Nanobody mutations against a NIPSNAP protein

The nanobody covers a patch of helix, strand and loop on the NIPSNAP protein of Epibacterium ulvae, where hydrophobic side chains lie among charged ones. All structures and binding outcomes here are computed estimates, and none has been measured.

Target sequence: MILEIRTYRLQPSLRDEFLNFFTEVNAPALRAGGMRVSEPMTDLDEPDIVHWIRGFSSLADRDRIKDAFYDTDIWHNEIEPIVMPMIVEMTVKLVEGEMPQLFLASS

Starting nanobody: QVQLQESGGGLVQAGGSLRLSCAASGSTSSIKSMGWYRQAPGKQRELVAVIFKRGTYYADSVKGRFTISRDNAKNTVYLQMDSLRPEDTAVYYCNAVTYSDSLPHYWGQGTQVTVSS

Predicted complex (target, then binder):
């Protein structure tokens, strides 16, 4: 399985707003788009940093599924204009491995 | 690979206007949004404005004074800066974001904006 380990630095004081929007809106949309998405994790040292994991069956599936999702009306109209301004910097580490059941959302 | 080149910075009196340009070249089809950040001496880089496919964002400190726009045919984003204040003095950096690679942010080298009282 291909995993993206994602780390976001947020604008100051937006962490709780980001986590709420991610959990209630962004992550459900990603999962409906065919992605395995972890619960979000907060950094213990940096109050404005959050982490999360996204999984794909292969590199080809990663490219196909991401391209399809980011062309949707829900992304462009309802998610992108809200979540992306909260994020100052994104780092993505691409790895091969398995996503433990503990990282998965119950739904 | 995306390359970004800013232009249009300079010296202006308070209350004046400037228009910044950022031309993108290279793999420009991978760009999902473009925007502007700024950094004043001794301060952290801060988000100024972003243009998405279907929306824009402005920092509260510039809302109503700055306008971001895009010419897709030229792969160029503009920042119209009106009613400039001395606190707008900074190096302005163009930024491009992609969602499909491991280096999702691309930066220009920056252009200086100086607003004199």
């Amino acid at each position: 399985m291909i995993l993206e380990i994602r780390t976001y630095r947020l604008q100051p004081s937006l962490r709780d707003e980001f986590l709420n929007f991610f959990t209630e809106v962004n992550a459900p949309a990603l999962r409906a788009g065919g992605m395995r998405v972890s619960e979000p994790m907060t950094d213990l040292d940096e109050p404005d940093i959050v982490h999360w994991i996204r999984g794909f069956s292969s590199l080809a599936d990663r490219d196909r599924i991401k391209d399809a999702f980011y062309d949707t009306d829900i992304w462009h109209n309802e998610i992108e204009p809200i979540v992306m301004p909260m994020i100052v910097e994104m780092t993505v580490k691409l790895v091969e491995g398995e996503m433990p059941q503990l990282f998965l959302a119950s739904s | 690979q995306v390359q970004l080149q800013e232009s249009g910075g300079g010296l202006v009196q308070a209350g004046g206007s400037l228009r910044l340009s950022c031309a993108a070249s290279g793999s420009t089809s991978s760009i999902k949004s473009m925007g502007w950040y700024r950094q004043a001496p001794g301060k952290q880089r801060e988000l100024v404005a972003v243009i998405f496919k279907r929306g824009t964002y402005y920092a509260d400190s510039v809302k109503g004074r700055f306008t971001i726009s895009r010419d897709n045919a030229k792969n160029t984003v503009y920042l119209q800066m009106d009613s400039l204040r001395p606190e707008d003095t900074a190096v302005y950096y163009c930024n491009a974001v992609t969602y499909s690679d491991s280096l999702p942010h691309y930066w220009g080298q920056g252009t200086q904006v100086t607003v004199s009282s």

Numbering runs sequentially along each chain, without an antibody scheme. Each trial mutates the nanobody's parent sequence, the best design so far, which changes only where stated.

1. Is the Y57L variant predicted to be a stronger binder than the parent sequence? Prediction: No, far weaker. In CDR2, Y57 rests against the target's P85, while the leucine variant has no reliable pose. Aromatic rings stack well on proline, which may be what leucine lacks here.

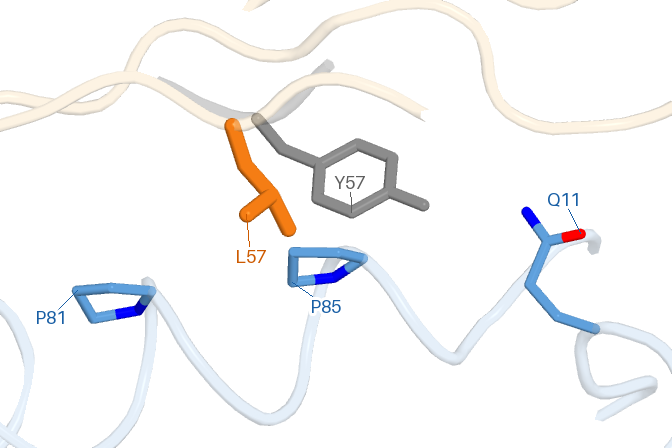
Y57L beside target Q11, P81 and P85, with the old side chain gray, the new one orange and target residues blue. These views use one predicted model apiece and draw its polar contacts as dashes; the text counts only contacts that most of the models share.

2. Would the R54E variant be expected to bind better or worse than its parent? Prediction: Far worse. CDR2's R54 forms a salt bridge with target D73 and leans on H76. The variant cannot be placed confidently, plausibly because glutamate brings a negative charge toward D73.

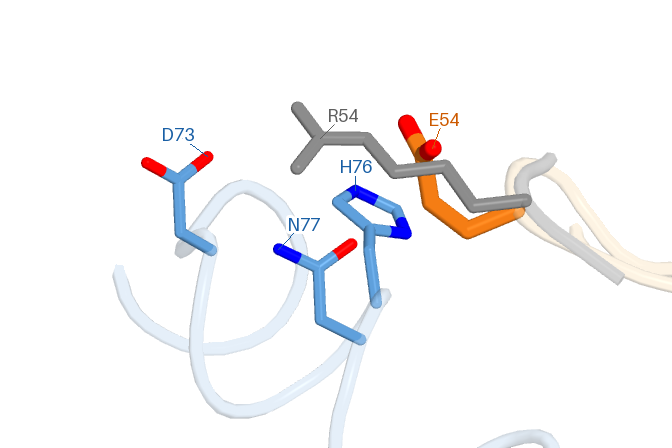
R54E overlaid on the parent's pose, near target D73, H76 and N77.

3. Is the K53F, R54S, D101Y variant predicted to be the better binder? Prediction: No, far worse. In the parent, K53 and R54 meet target H76, and CDR3's D101 grazes target R62. No dependable pose emerges. Serine cannot keep the D73 salt bridge, but no mutation can be blamed individually.

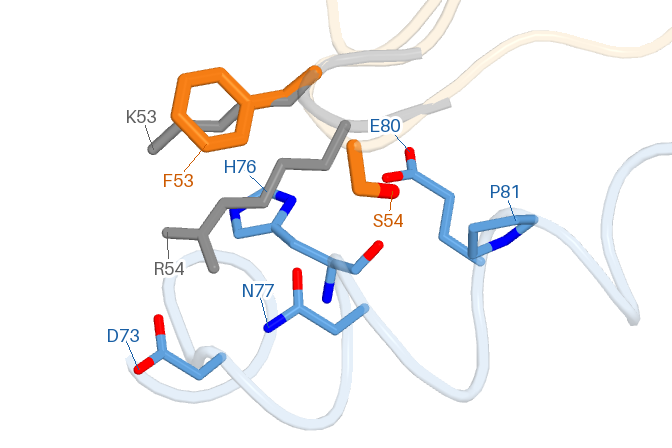
R54S and K53F overlaid on the parent's pose, near target D73, H76 and N77.

4. Does F52L give a stronger binder than the parent sequence in the model? Prediction: No, about equivalent. CDR2's F52 spans target E80, P81, M84 and P85, whereas leucine reaches only E80. Nanobody S100 gains a hydrogen bond to target D67, perhaps offsetting the lost packing.

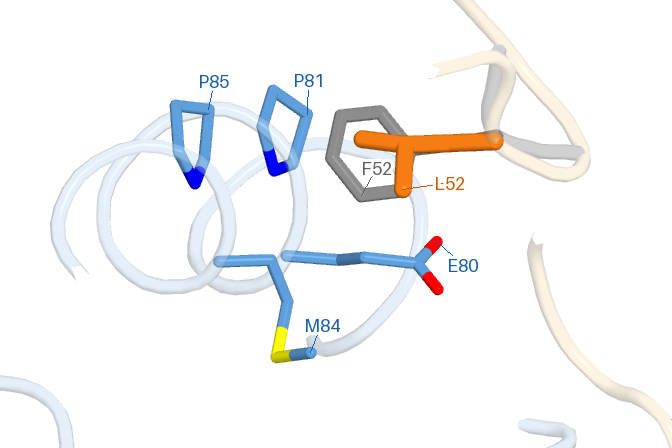
F52L beside target E80, P81, M84 and P85.

5. Would the F52W, R54Y, Y99W variant be expected to bind better or worse? Prediction: Far worse. Besides the CDR2 contacts, this alters CDR3's Y99, which lies against target Y70, W75 and M84 and hydrogen-bonds to E80 and, through its backbone, K66. No convincing pose results. Crowding or the lost salt bridge could be responsible.

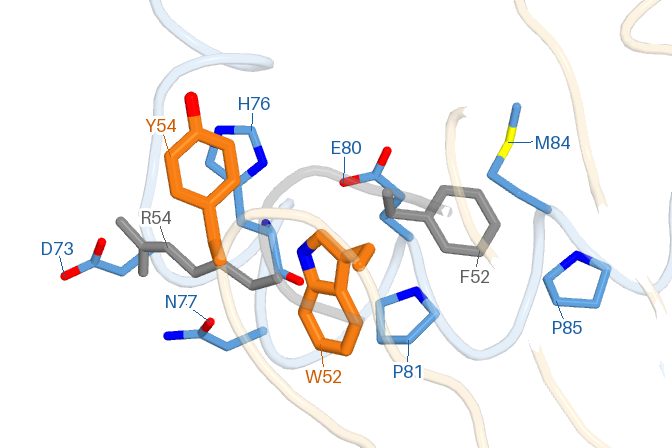
F52W and R54Y near target D73, H76, E80 and M84.

6. Is the K53Y, R54T, H105Y variant predicted to be the better binder? Prediction: No, comparable. Y53 and T54 still touch target H76, and T54 hydrogen-bonds to its backbone in place of the D73 salt bridge, so that bridge is dispensable in this combination. CDR3's Y105 keeps histidine's packing against target E89 and M90 but loses its hydrogen bond to the M90 backbone.

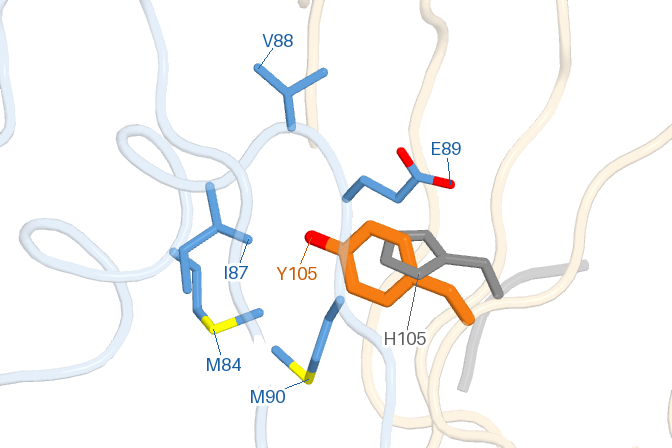
H105Y beside target V88, E89 and M90.

7. Is F52H modelled as a stronger binder than the parent sequence? Prediction: No, weaker. Histidine leaves the target's E80 to P85 patch and hydrogen-bonds to H76. The pose shifts, and nanobody Y57 loses target P85, although K32 and K53 gain salt bridges to target D67 and D71. Since leucine is tolerated, polarity seems the likelier problem than size.

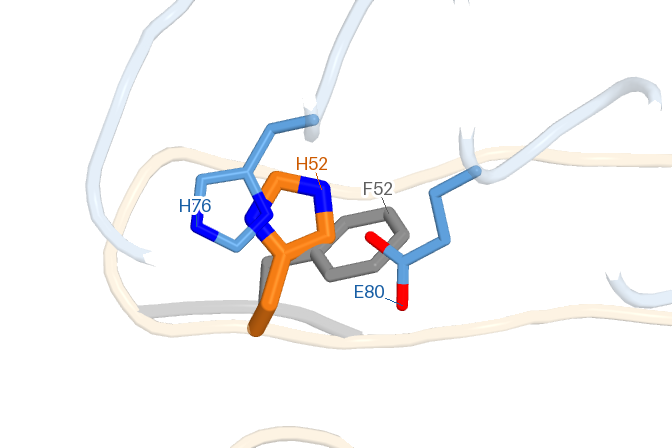
F52H near target H76 and E80, with the parent overlaid on the new pose.

8. Would K53T be expected to bind better or worse than its parent? Prediction: Better. Both residues touch target H76, so the contacts do not explain the gain. A short, branched side chain may steady CDR2 more than flexible lysine does. T53 joins the parent sequence.

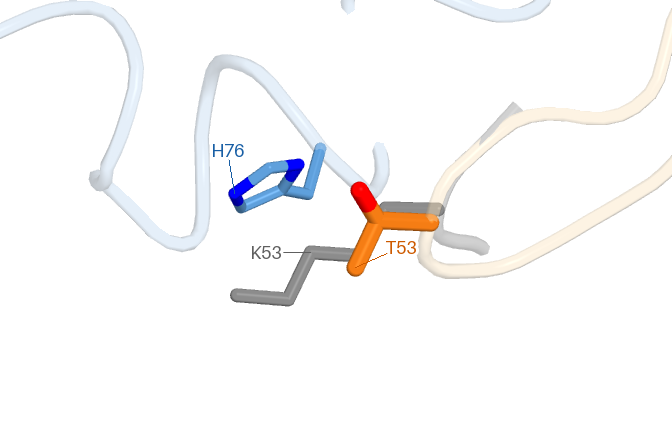
K53T beside target H76.

9. Is G55A predicted to be the better binder? Prediction: Yes, better. This CDR2 glycine has no steady target contact, while alanine's methyl group reaches target P81. It probably fills a small hydrophobic gap and may stiffen the loop. A55 is carried forward.

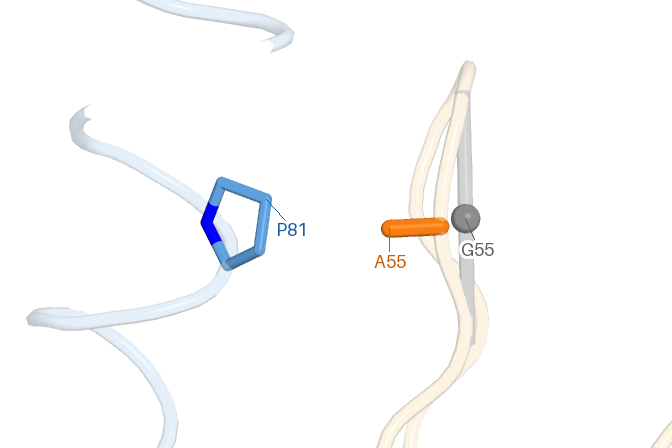
G55A beside target P81.

10. Is the F52Y, S100T, S102Q variant computed to bind more strongly than the parent sequence? Prediction: No, far more weakly. Y52 loses target P81 but keeps E80, M84 and P85. In CDR3, where both serines only skim the target, T100 makes a backbone hydrogen bond to target R62 and Q102 meets L94. Tyrosine's hydroxyl may fit poorly, but these contacts hardly explain so large a drop.

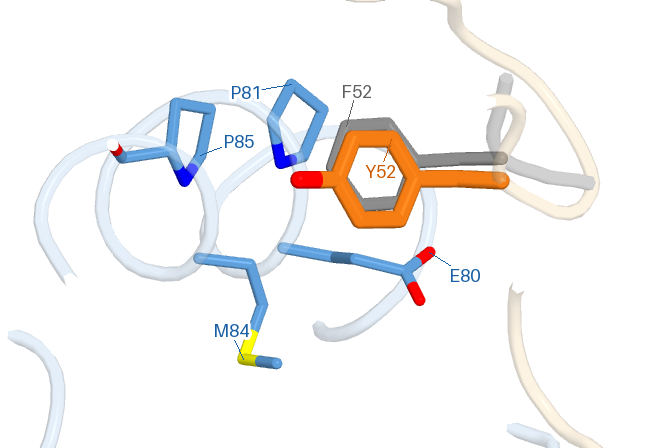
F52Y beside target E80, P81, M84 and P85.

11. Would the T53K, R54K, V97A variant be expected to bind better or worse? Prediction: Far worse. K53 still touches target H76 but undoes an earlier gain. K54 keeps the D73 salt bridge yet lacks the hydrogen bond arginine now makes to target N77. CDR3's A97 loses valine's faint contact with target M84 and M90, and nanobody P104 comes off M90 and V92.

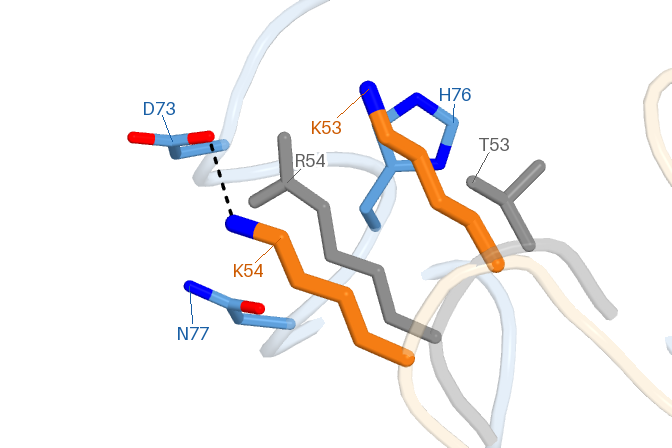
R54K and T53K near target D73, H76 and N77.

12. Is R54K alone predicted to be the better binder? Prediction: No, worse. Lysine retains the salt bridge to target D73 but loses H76 and N77. Charge alone seems insufficient, and arginine's broad, flat tip probably helps by packing and hydrogen bonding together.

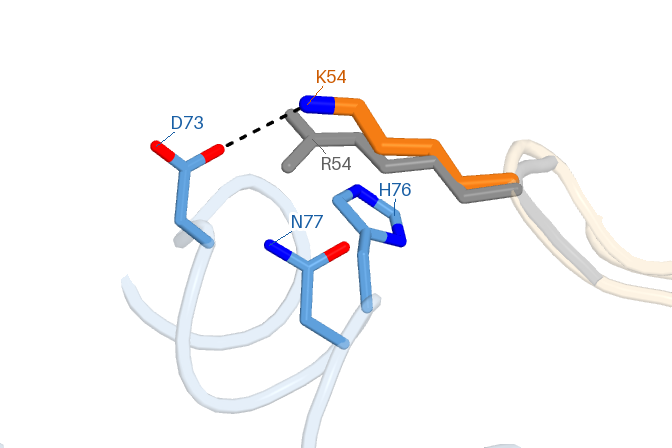
R54K beside target D73, H76 and N77.

13. Is the F52H, R54N, P104M variant a stronger binder than the parent sequence in the model? Prediction: No, far weaker. It replaces the parent's main CDR2 contacts and the CDR3 proline resting on target M90 and V92, and its pose is uncertain. F52H is unfavorable alone, so it probably contributes.

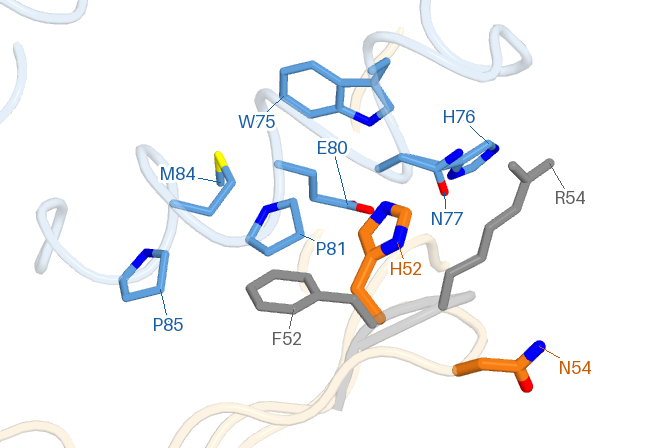
F52H and R54N overlaid on the parent's pose, near target H76, N77, E80 and M84.

14. Would the Y57W, S100A, S102N variant be expected to bind better or worse? Prediction: Worse. W57 stays against target P85, A100 has no steady contact, and N102 hydrogen-bonds to the target's V92 backbone. In a shifted pose, nanobody D101 gains salt bridges to target R62 and K66 but nears E4, while R54 loses target N77. The new bonds apparently do not repay the rearrangement.

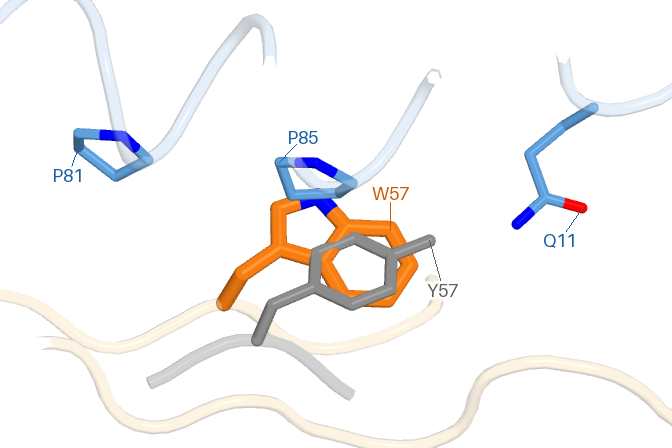
Y57W beside target Q11, P81 and P85.

15. Is the F52K, P104Y, H105F variant predicted to be the better binder? Prediction: No, worse. The nanobody docks differently, with K52 leaving the hydrophobic patch for target H76 and the Y70 backbone. Y104 keeps target M90 and V92 and adds hydrogen bonds, while F105 lies against M84, I87 and M90. As with histidine, a polar residue at 52 may dislodge CDR2.

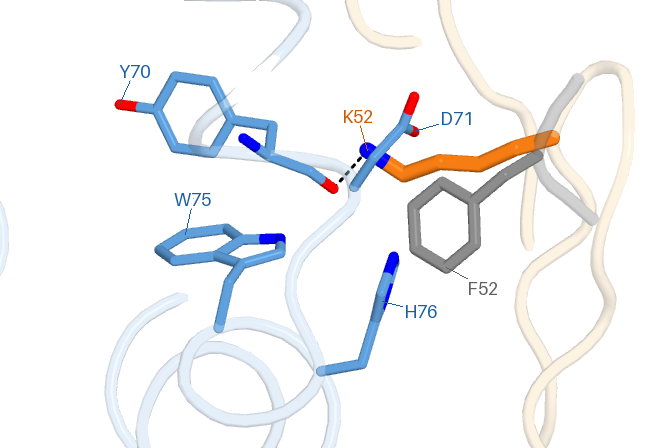
F52K near target Y70, W75 and H76, with the parent overlaid on the new pose.

16. Is the Y99R, S102T, H105N variant modelled as a stronger binder than the parent sequence? Prediction: Yes, stronger. R99 gives up tyrosine's contacts and sits near the like-charged target K66, T102 brushes M84 and M90, and N105 loses E89 and M90. The pose shifts, bringing nanobody S100 against target Y70 and giving D101 a salt bridge and backbone hydrogen bond to target R6. The gain may come from this reseating of CDR3. All three mutations are carried forward.

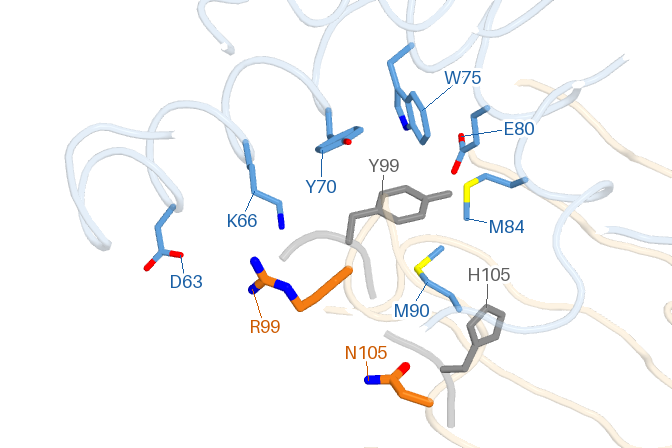
Y99R and H105N near target K66, Y70, W75 and M90.

17. Would the R54K, R99Y, T102S variant be expected to bind better or worse? Prediction: Worse. K54 keeps target D73 and H76, Y99 recovers its former contacts, and S102 drifts toward target R62 and V92. As the pose moves, nanobody S100 loses target Y70, and D101 loses its backbone bond to R6 and a salt bridge to the target's own R54. Both this rearrangement and the lysine may contribute.

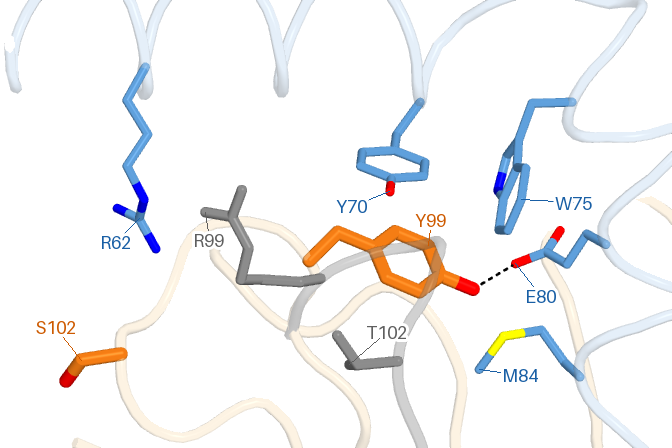
R99Y and T102S near target R62, Y70, W75 and M84, with the parent overlaid on the new pose.

18. Is T102G predicted to be the better binder? Prediction: No, worse. Either residue only grazes target M84 and M90, but with glycine the neighboring nanobody L103 loses target I87 and E89, and R99's new salt bridge to target D63 does not compensate. Threonine probably helps hold the loop's shape.

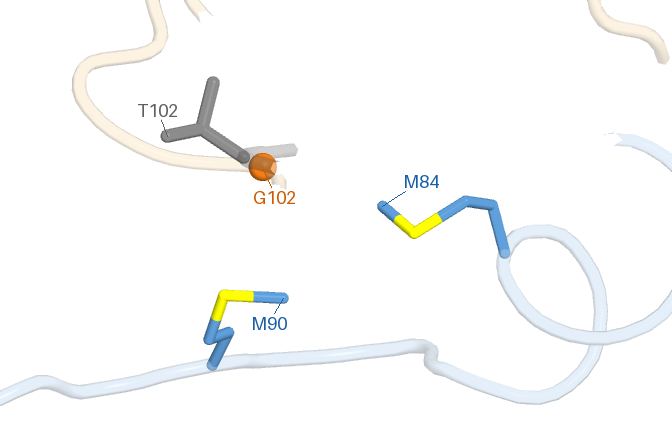
T102G beside target M84 and M90.

The best design overall comes from trial 16 and carries K53T, G55A, Y99R, S102T and H105N. It is predicted to bind far better than the starting nanobody, with a confidently modelled interface.

Final nanobody: QVQLQESGGGLVQAGGSLRLSCAASGSTSSIKSMGWYRQAPGKQRELVAVIFTRATYYADSVKGRFTISRDNAKNTVYLQMDSLRPEDTAVYYCNAVTRSDTLPNYWGQGTQVTVSS

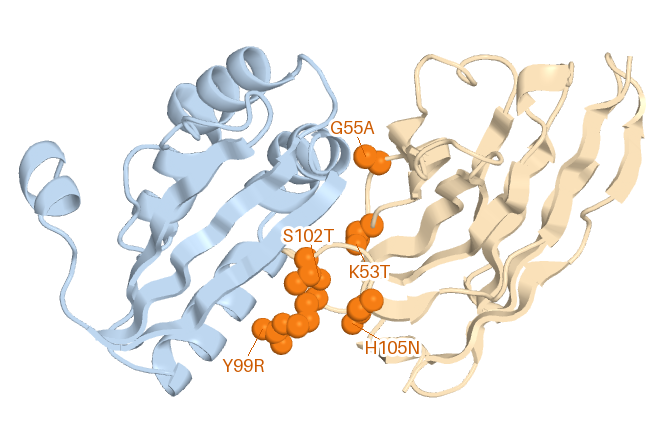
The final complex, with the target pale blue, the nanobody pale orange and side chains differing from the start as orange spheres.

The predictions favor a CDR2 that covers the target's helical surface from H76 to P85. Position 52 suits a nonpolar side chain, phenylalanine or leucine, and 57 a tyrosine, which shares target P85 with framework L47. Threonine at 53 and alanine at 55 fit against target H76 and P81. Arginine at 54 engages target D73 and H76, though threonine is tolerated in one combination.

In CDR3, the predictions favor R99, T102 and N105 as a set. That arrangement places S100 against target Y70 and W75, the acidic D101 among target R6, R54 and K66, and the hydrophobic L103 across target I87, E89 and M90. They argue against polar residues at 52, glutamate or lysine at 54, leucine at 57 and glycine at 102.